# A nanobody against a RelE/ParE family toxin

Our target was a type II toxin-antitoxin system RelE/ParE family toxin: MTWKVEYFKEAQDDLKKMDKSVKIRALKVIEKVSENPLPRVEGGYGKPLENYQYTKLSGYFKIRSGKFRIVYGLVRKEETMKIVVVAVRDDGTVYDIANKRINRE

Here is the starting nanobody, numbered sequentially along its chain: QVQLVESGGGLVQPGGSLRLSCAASGFTFSHYHMAWFRQAPGKEREGVSWLSSDGSRTTYVDSVKDRFTISRHNANNTVYLQMNMLKPEDTAIYYCAAGRWLGQDSGELIPAYWGQGTQVTVSS

The predicted pose of the binder on its target:
């Protein structure tokens, strides 16, 4: 059973900008995690994020797969993954980007 | 195991009609966008029609517009392609596909899963 996948508008834009081969690989990673995106302590693939200094990401999760960095949230009642960021060759800015998209204003 | 199994292909005369079916299993059907692709001999596989997971958006390649209709029946985990006014250039192997991302402009779907294909031949 795979969870429903929804995208923040900005995550749609992230994928739109990728060339086709990169997009295929990113979507394969998302598809795999969608089999069980719950936290690892609950038997899922989800690696929890924590709050740091100026970022408020507790309750969100990260995927690190090769060059990809993906941030997502969960809506448990609807078994839905909400994709916040899809980044390639990210040197750590993905969490600042995710924070801005999640905690805007 | 995810499976997409096409059926309904065959030989038909120009101007005729066929209805293709694709039975899906191994995933939650209503969570996926569905599409039909086709590949003619000597040509690259091309998208034919795309249908969003909730059924609200449909897209067709121009060459089949107004002749083909894509639909889905979520209770039966099935997607259909009704093909009317068939032409010899519609001759191809038709593939069912499922994916998670549907492009807004092109209607492009990046498939996660493919069917095995069903042959459609339009000939006198």
């Amino acid at each position: 059973m795979t969870w429903k996948v929804e995208y923040f508008k900005e995550a749609q834009d992230d994928l739109k900008k990728m060339d086709k081969s990169v997009k295929i690989r990113a979507l394969k990673v998302i598809e795999k995690v969608s089999e069980n995106p719950l936290p690892r302590v609950e038997g899922g693939y989800g690696k929890p994020l924590e709050n740091y200094q100026y970022t408020k990401l507790s309750g969100y999760f990260k995927i690190r797969s090769g060059k990809f960095r993906i941030v997502y949230g969960l809506v448990r009642k609807e078994e839905t993954m909400k994709i916040v960021v899809v980044a390639v060759r990210d040197d750590g800015t993905v969490y600042d980007i995710a924070n801005k998209r999640i905690n805007r204003e | 195991q995810v499976q997409l199994v096409e059926s309904g292909g065959g030989l038909v005369q120009p101007g005729g009609s066929l209805r293709l079916s694709c039975a899906a299993s191994g995933f939650t059907f209503s969570h996926y966008h569905m599409a039909w692709f086709r590949q003619a001999p000597g040509k690259e596989r091309e998208g034919v029609s795309w249908l969003s997971s909730d059924g609200s958006r449909t897209t067709y390649v121009d060459s089949v517009k107004d002749r083909f209709t894509i639909s889905r029946h979520n209770a039966n985990n099935t997607v259909y392609l009704q093909m009317n006014m068939l032409k010899p250039e519609d001759t191809a192997i038709y593939y069912c596909a499922a994916g998670r991302w549907l492009g807004q402009d092109s209607g492009e779907l990046i498939p996660a899963y493919w069917g095995q294909g069903t042959q459609v031949t339009v000939s006198s």

Every structure and binding change here was predicted by computer, not measured in the lab.

## CDR3 against the target's strand and helices

We began with R100F and W101Y in the binder's CDR3. R100 formed a salt bridge with target E31, hydrogen-bonded to T2, S34 and the W3 backbone, and rested on V5. W101 lay against target Y7, Q12, L15, K16, K23 and L27, hydrogen-bonding to Q12. What this pair did, basically, was sharply reduce predicted binding. No reliable pose emerged, and we couldn't apportion the blame.

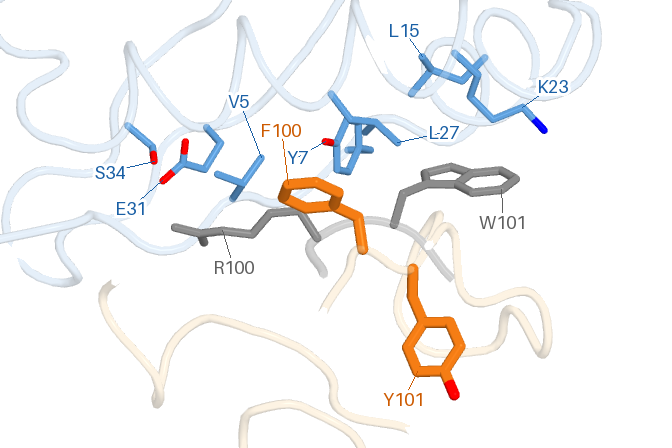
R100F and W101Y near target Y7, L27 and E31, with old side chains gray, new ones orange and target residues blue. These views use one predicted model apiece and draw its polar contacts as dashes; a bond that most other predictions lack is treated as absent in the text.

Next, R100M replaced that same salt-bridging arginine with a flexible, uncharged side chain. Taken on its own, it appeared to favor binding in the prediction, giving a new best design so far. Methionine nestled against target T2, V5 and E31, and its backbone hydrogen-bonded to Y7. Binder T28 gained a hydrogen bond to the target's T2 backbone, while binder Y32 lost its bond to T2 and binder I110 lost touch with K20. Perhaps a snug fit compensated for the missing charge.

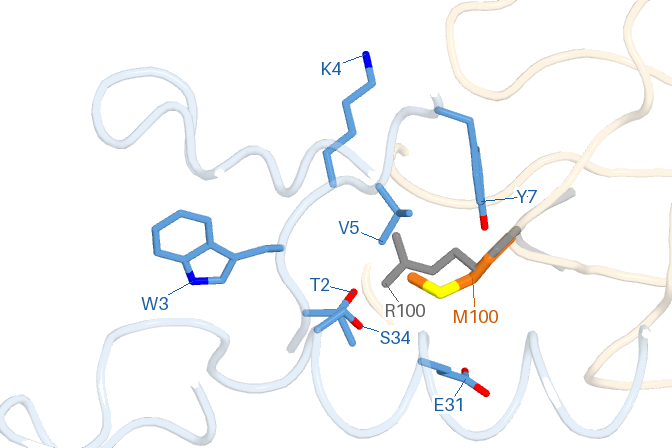
R100M among target T2, V5, Y7 and E31.

## CDR1 and the later part of CDR3

In CDR1, we tried H31G. The histidine hydrogen-bonded to the target's T2 backbone and leaned on W3 and K4. Compared with the best design so far, the mutation was predicted to reduce affinity greatly. The complex became uncertain, plausibly because glycine offers no side chain to hold the target's N-terminal stretch.

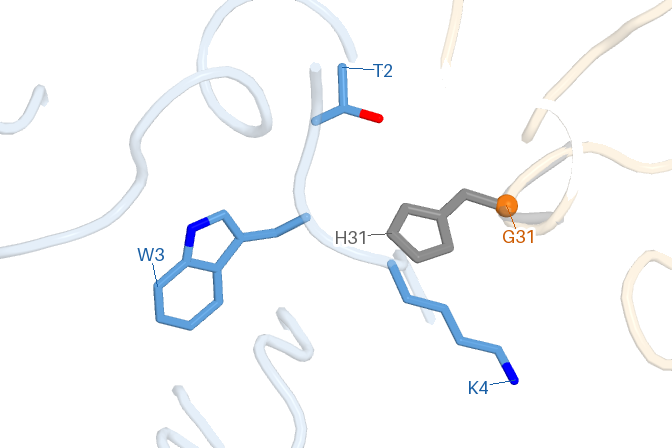
H31G, overlaid on the earlier pose, beside target T2, W3 and K4.

Then came E108L with I110L in CDR3. E108 had no steady partner, whereas I110 sat against K23, I24 and L27 on a target helix. Versus the best design so far, this variant was expected to bind far worse. It had no dependable pose; either the lost negative charge near a lysine-rich helix or leucine's different branching could have mattered.

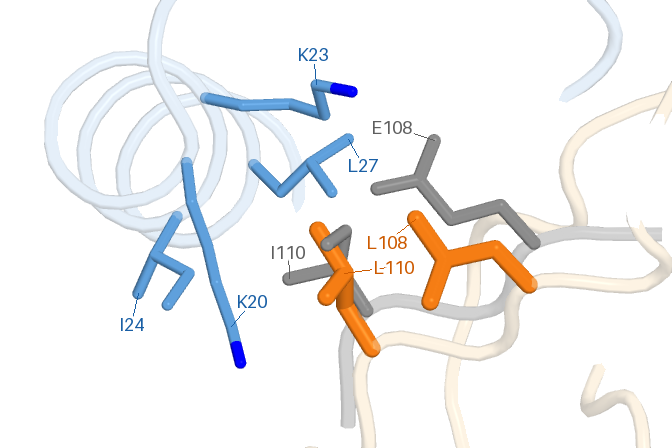
I110L and E108L with target K20, K23, I24 and L27.

## Positions 100 and 101

M100K put a positive charge where the binder's methionine touched target T2, V5 and E31. What it did, basically, was cut predicted binding severely, leaving the pose unresolved. Since arginine had been accommodated here, charge alone was evidently not enough. Lysine may bury a charge without reproducing arginine's spread of hydrogen bonds.

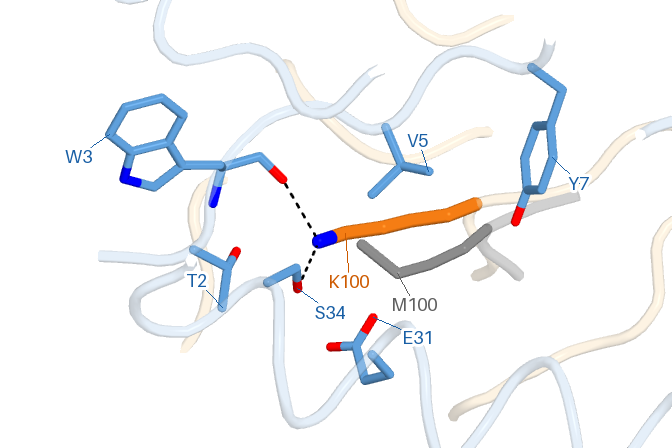
M100K near target T2, V5, E31 and S34.

M100F put an aromatic ring in that same spot, between target V5 and E31. On its own, it appeared strongly to disfavor binding in the model. No convincing complex formed, and I suspect a rigid ring fits poorly where methionine and arginine can bend.

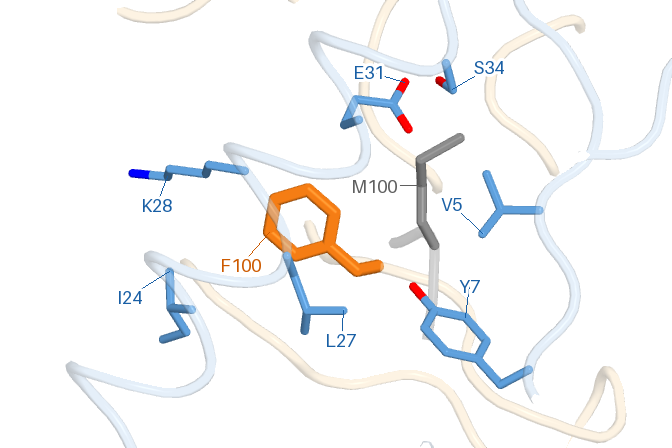
M100F with target V5, Y7, L27 and E31.

Next door, W101F altered the binder tryptophan that lay across target Y7, Q12, L15, K23 and L27. Compared with the best design so far, it was predicted to lower affinity steeply. The placement became unreliable. Phenylalanine is smaller and cannot donate a side-chain hydrogen bond to Q12, so being aromatic apparently did not suffice.

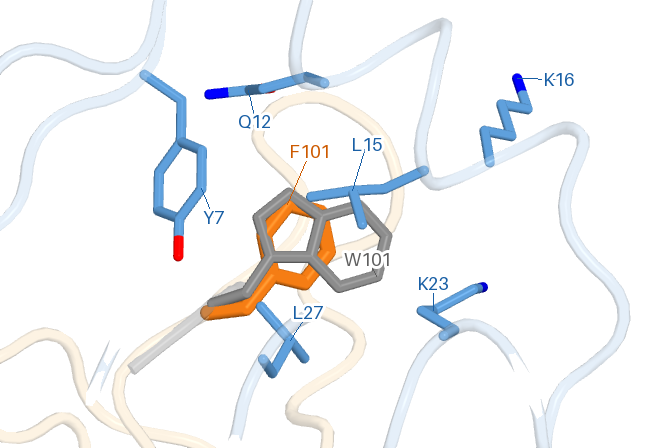
W101F among target Y7, Q12, L15 and L27.

## The target's N-terminus and the patch around Q12

We then combined T28L in CDR1 with S53R in CDR2. T28 hydrogen-bonded to the target's T2 backbone, and S53 only grazed target K4. Against the best design so far, the pair bound far worse in the prediction, with no trustworthy pose. Losing a hydroxyl or bringing a positive charge toward K4 might explain it, but neither was tested alone.

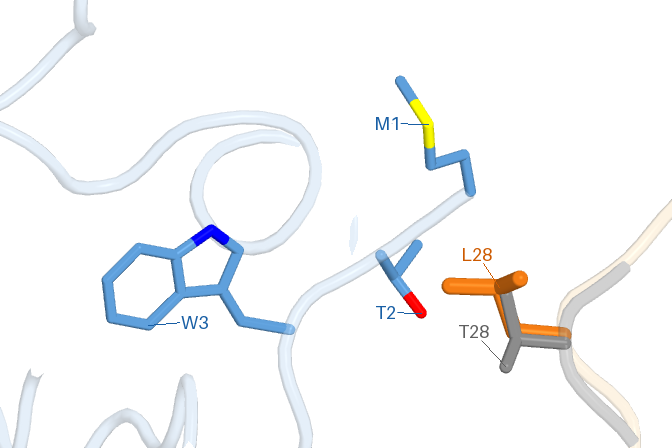
T28L, overlaid on the earlier pose, beside target M1, T2 and W3.

W101A trimmed the binder's ring, which spanned target Y7, L15 and L27, down to a methyl group. What that did, basically, was reduce computed binding drastically. The model could not settle on a complex, presumably because alanine left this largely hydrophobic patch uncovered.

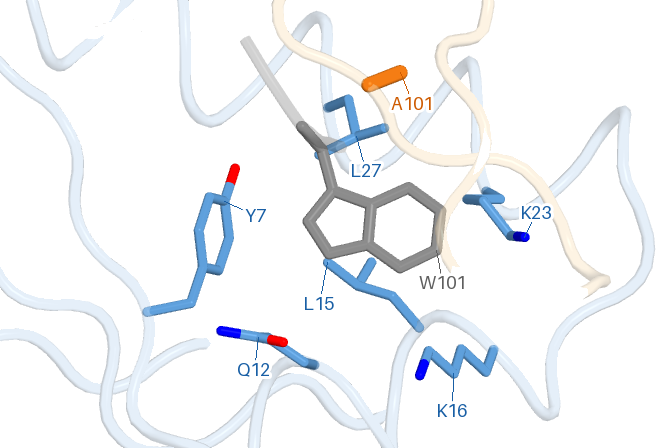
W101A facing target Y7, Q12, L15 and L27.

Further along CDR3, G103D changed a glycine that just brushed target Q12. Taken alone, it appeared to disfavor predicted binding heavily, and the pose was lost. So faint a contact doesn't explain that, but the loop may need glycine's small size or backbone freedom.

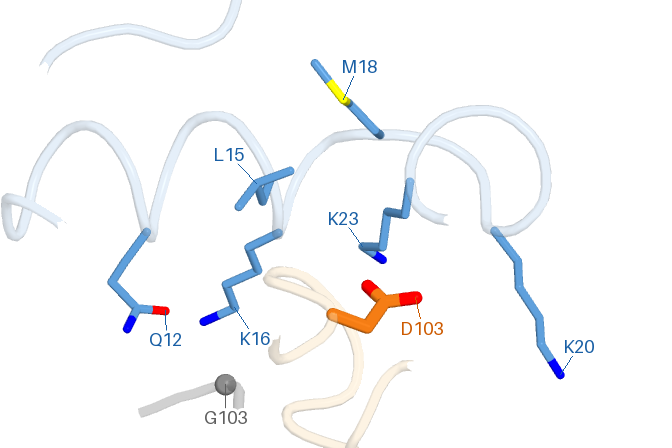
G103D, overlaid on the earlier pose, near target Q12, K16 and K23.

Back in CDR1, H31W enlarged the ring that met target T2, W3 and K4. Relative to the best design so far, it was predicted to weaken affinity greatly. There was no credible pose to inspect. With glycine also faring poorly, I'd infer that histidine's particular size and hydrogen bonding suited this site.

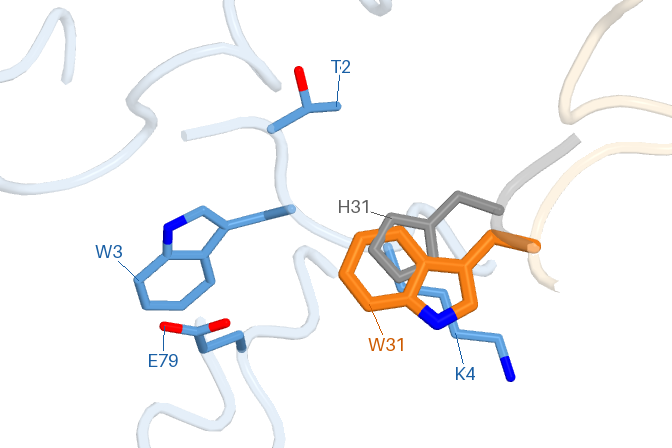
H31W with target T2, W3 and K4.

L102F and G103S came together, at CDR3 positions that each skimmed target Q12. Versus the best design so far, this variant was modelled as binding far worse, with no settled arrangement. Replacing glycine may again have disturbed the loop, though the bulkier phenylalanine could also have contributed.

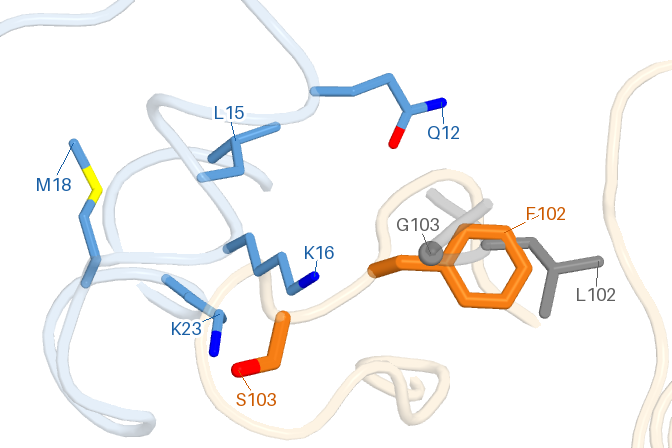
L102F and G103S, overlaid on the earlier pose, near target Q12, L15 and K16.

Next we paired T28K with W101H, changing the binder's hydrogen bond donor to the target T2 backbone and its broad ring against L15 and L27. What they did, basically, was reduce expected binding sharply. The pose was uncertain. A smaller ring at 101 could plausibly account for that, so we learned little about lysine at 28.

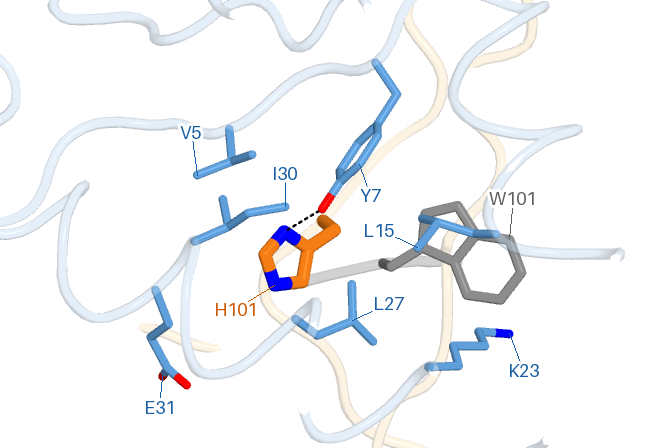
W101H near target Y7, L15, K23 and L27.

G103N returned to the binder glycine at the edge of target Q12, this time with a neutral amide. By itself, it appeared strongly unfavorable for predicted binding and yielded no reliable complex. Aspartate's charge was therefore probably not the whole story; giving up glycine seemed the common thread.

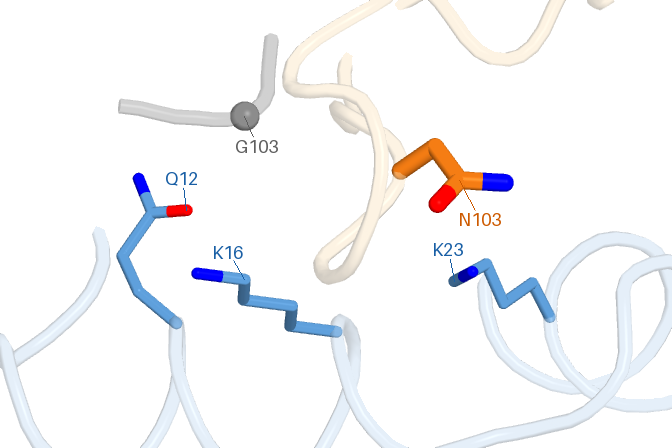
G103N, overlaid on the earlier pose, beside target Q12, K16 and K23.

## Around target L27 and E31

Now consider M100R with A112L, both in CDR3. The methionine touched target T2, V5 and E31, while the alanine scarcely reached E31. Compared with the best design so far, the pair was predicted to enhance affinity, and we carried both forward.

Arginine regained its salt bridge with target E31 and its hydrogen bonds to T2, W3 and S34, keeping the backbone bond to Y7. Leucine settled against target L27 and E31. Binder Y32 recovered its bond to T2, and binder T28 lost its own. Because M100R restored the original residue, this variant differed from the start only by A112L. That leucine probably helped by covering nonpolar surface that alanine had left open.

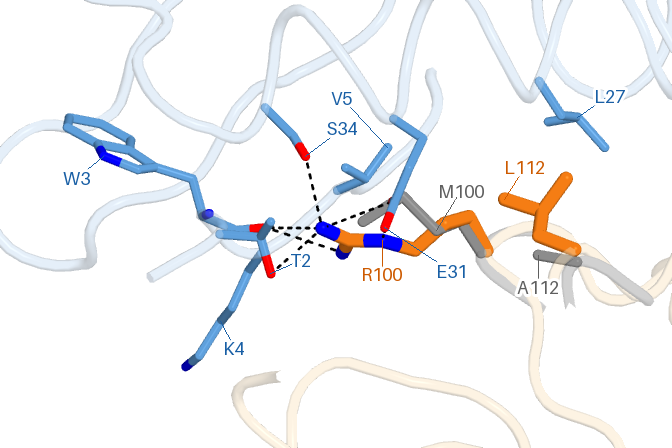
M100R and A112L with target T2, L27, E31 and S34.

From there we tried H31K with W101R, placing positive charges where the binder's rings met target W3 and K4, and L15, K16, K23 and L27, respectively. Versus the best design so far, predicted binding was far worse, and no dependable pose remained. Lost ring contacts or repulsion from the target's lysines could be responsible, at either position.

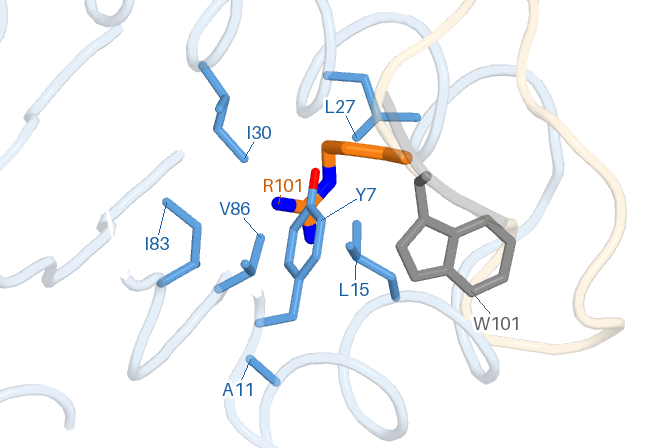
W101R, overlaid on the earlier pose, near target Y7, L15 and L27.

I110V shortened the binder side chain resting on target K23, I24 and L27. What it did, basically, was leave predicted binding about as it was, so we kept isoleucine. Valine touched the same residues, suggesting that a similarly branched hydrophobic side chain could do the job.

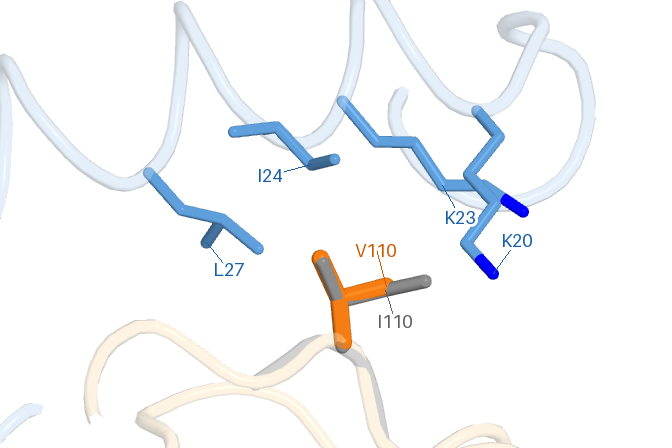
I110V against target K23, I24 and L27.

Y32S changed the CDR1 tyrosine that hydrogen-bonded to target T2 and E31 and also lay against E31. Taken on its own, it appeared to disfavor binding markedly in the prediction, leaving the complex ill defined. Serine keeps a hydroxyl but probably cannot reach those partners.

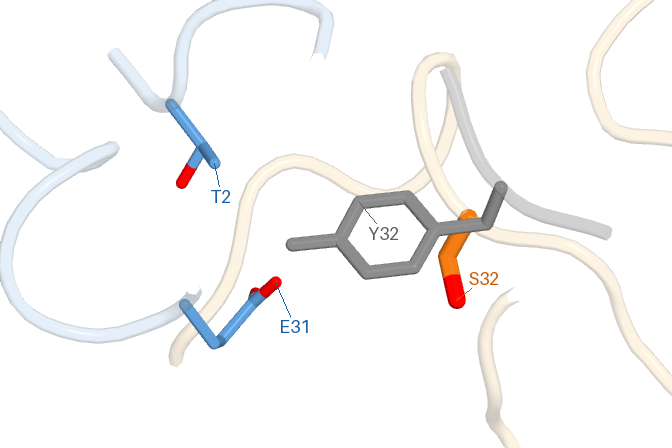
Y32S with target T2 and E31.

H31Y and L112K altered the binder histidine at target T2, W3 and K4, and the binder leucine on L27 and E31. Compared with the best design so far, they were predicted to reduce affinity greatly, with no convincing pose. Tyrosine may have fitted poorly, or lysine may have spoiled the nonpolar contact; we couldn't separate the two.

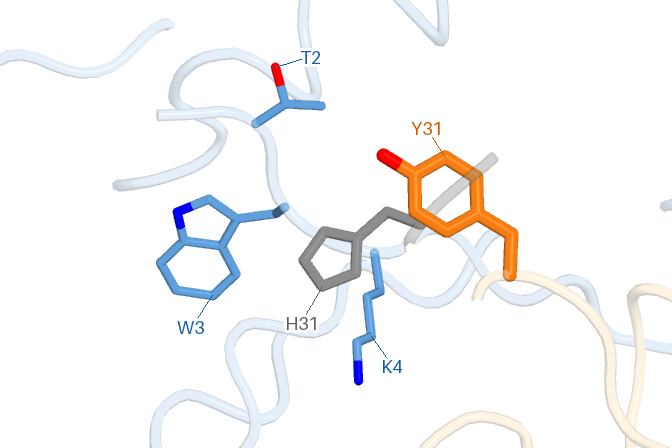
H31Y beside target T2, W3 and K4.

## What this target wants from a binder

The best design overall was the starting nanobody plus A112L. It was predicted to bind far better than the start, although its modelled interface was only moderately confident.

Here is its sequence: QVQLVESGGGLVQPGGSLRLSCAASGFTFSHYHMAWFRQAPGKEREGVSWLSSDGSRTTYVDSVKDRFTISRHNANNTVYLQMNMLKPEDTAIYYCAAGRWLGQDSGELIPLYWGQGTQVTVSS

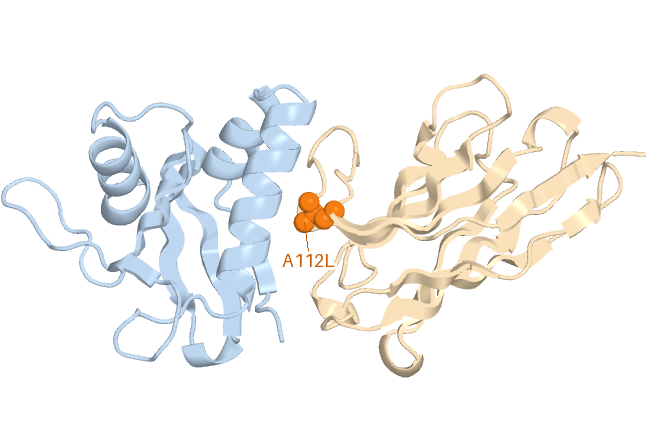
The final complex, with the target pale blue, the binder pale orange and the changed side chain, L112, as orange spheres.

So what did the predictions favor? On the binder, they favored tryptophan at 101 across target Y7, L15 and L27, isoleucine or valine at 110 against the helix, and leucine at 112 over L27 and E31. Position 100 suited a long, flexible side chain: either methionine, or arginine paired with target E31.

They also favored keeping binder H31 and Y32 against the target's N-terminal stretch, and glycine at 103. Binder D105 formed a salt bridge with target K16, and binder Y113 hydrogen-bonded to target E31, though neither was varied.

The changes to avoid, going by these predictions, were smaller side chains at 101, lysine or phenylalanine at 100, glycine or tryptophan at 31, serine at 32, and aspartate or asparagine at 103. The clearest predicted gain came from keeping the existing contacts and extending the nonpolar surface beside them.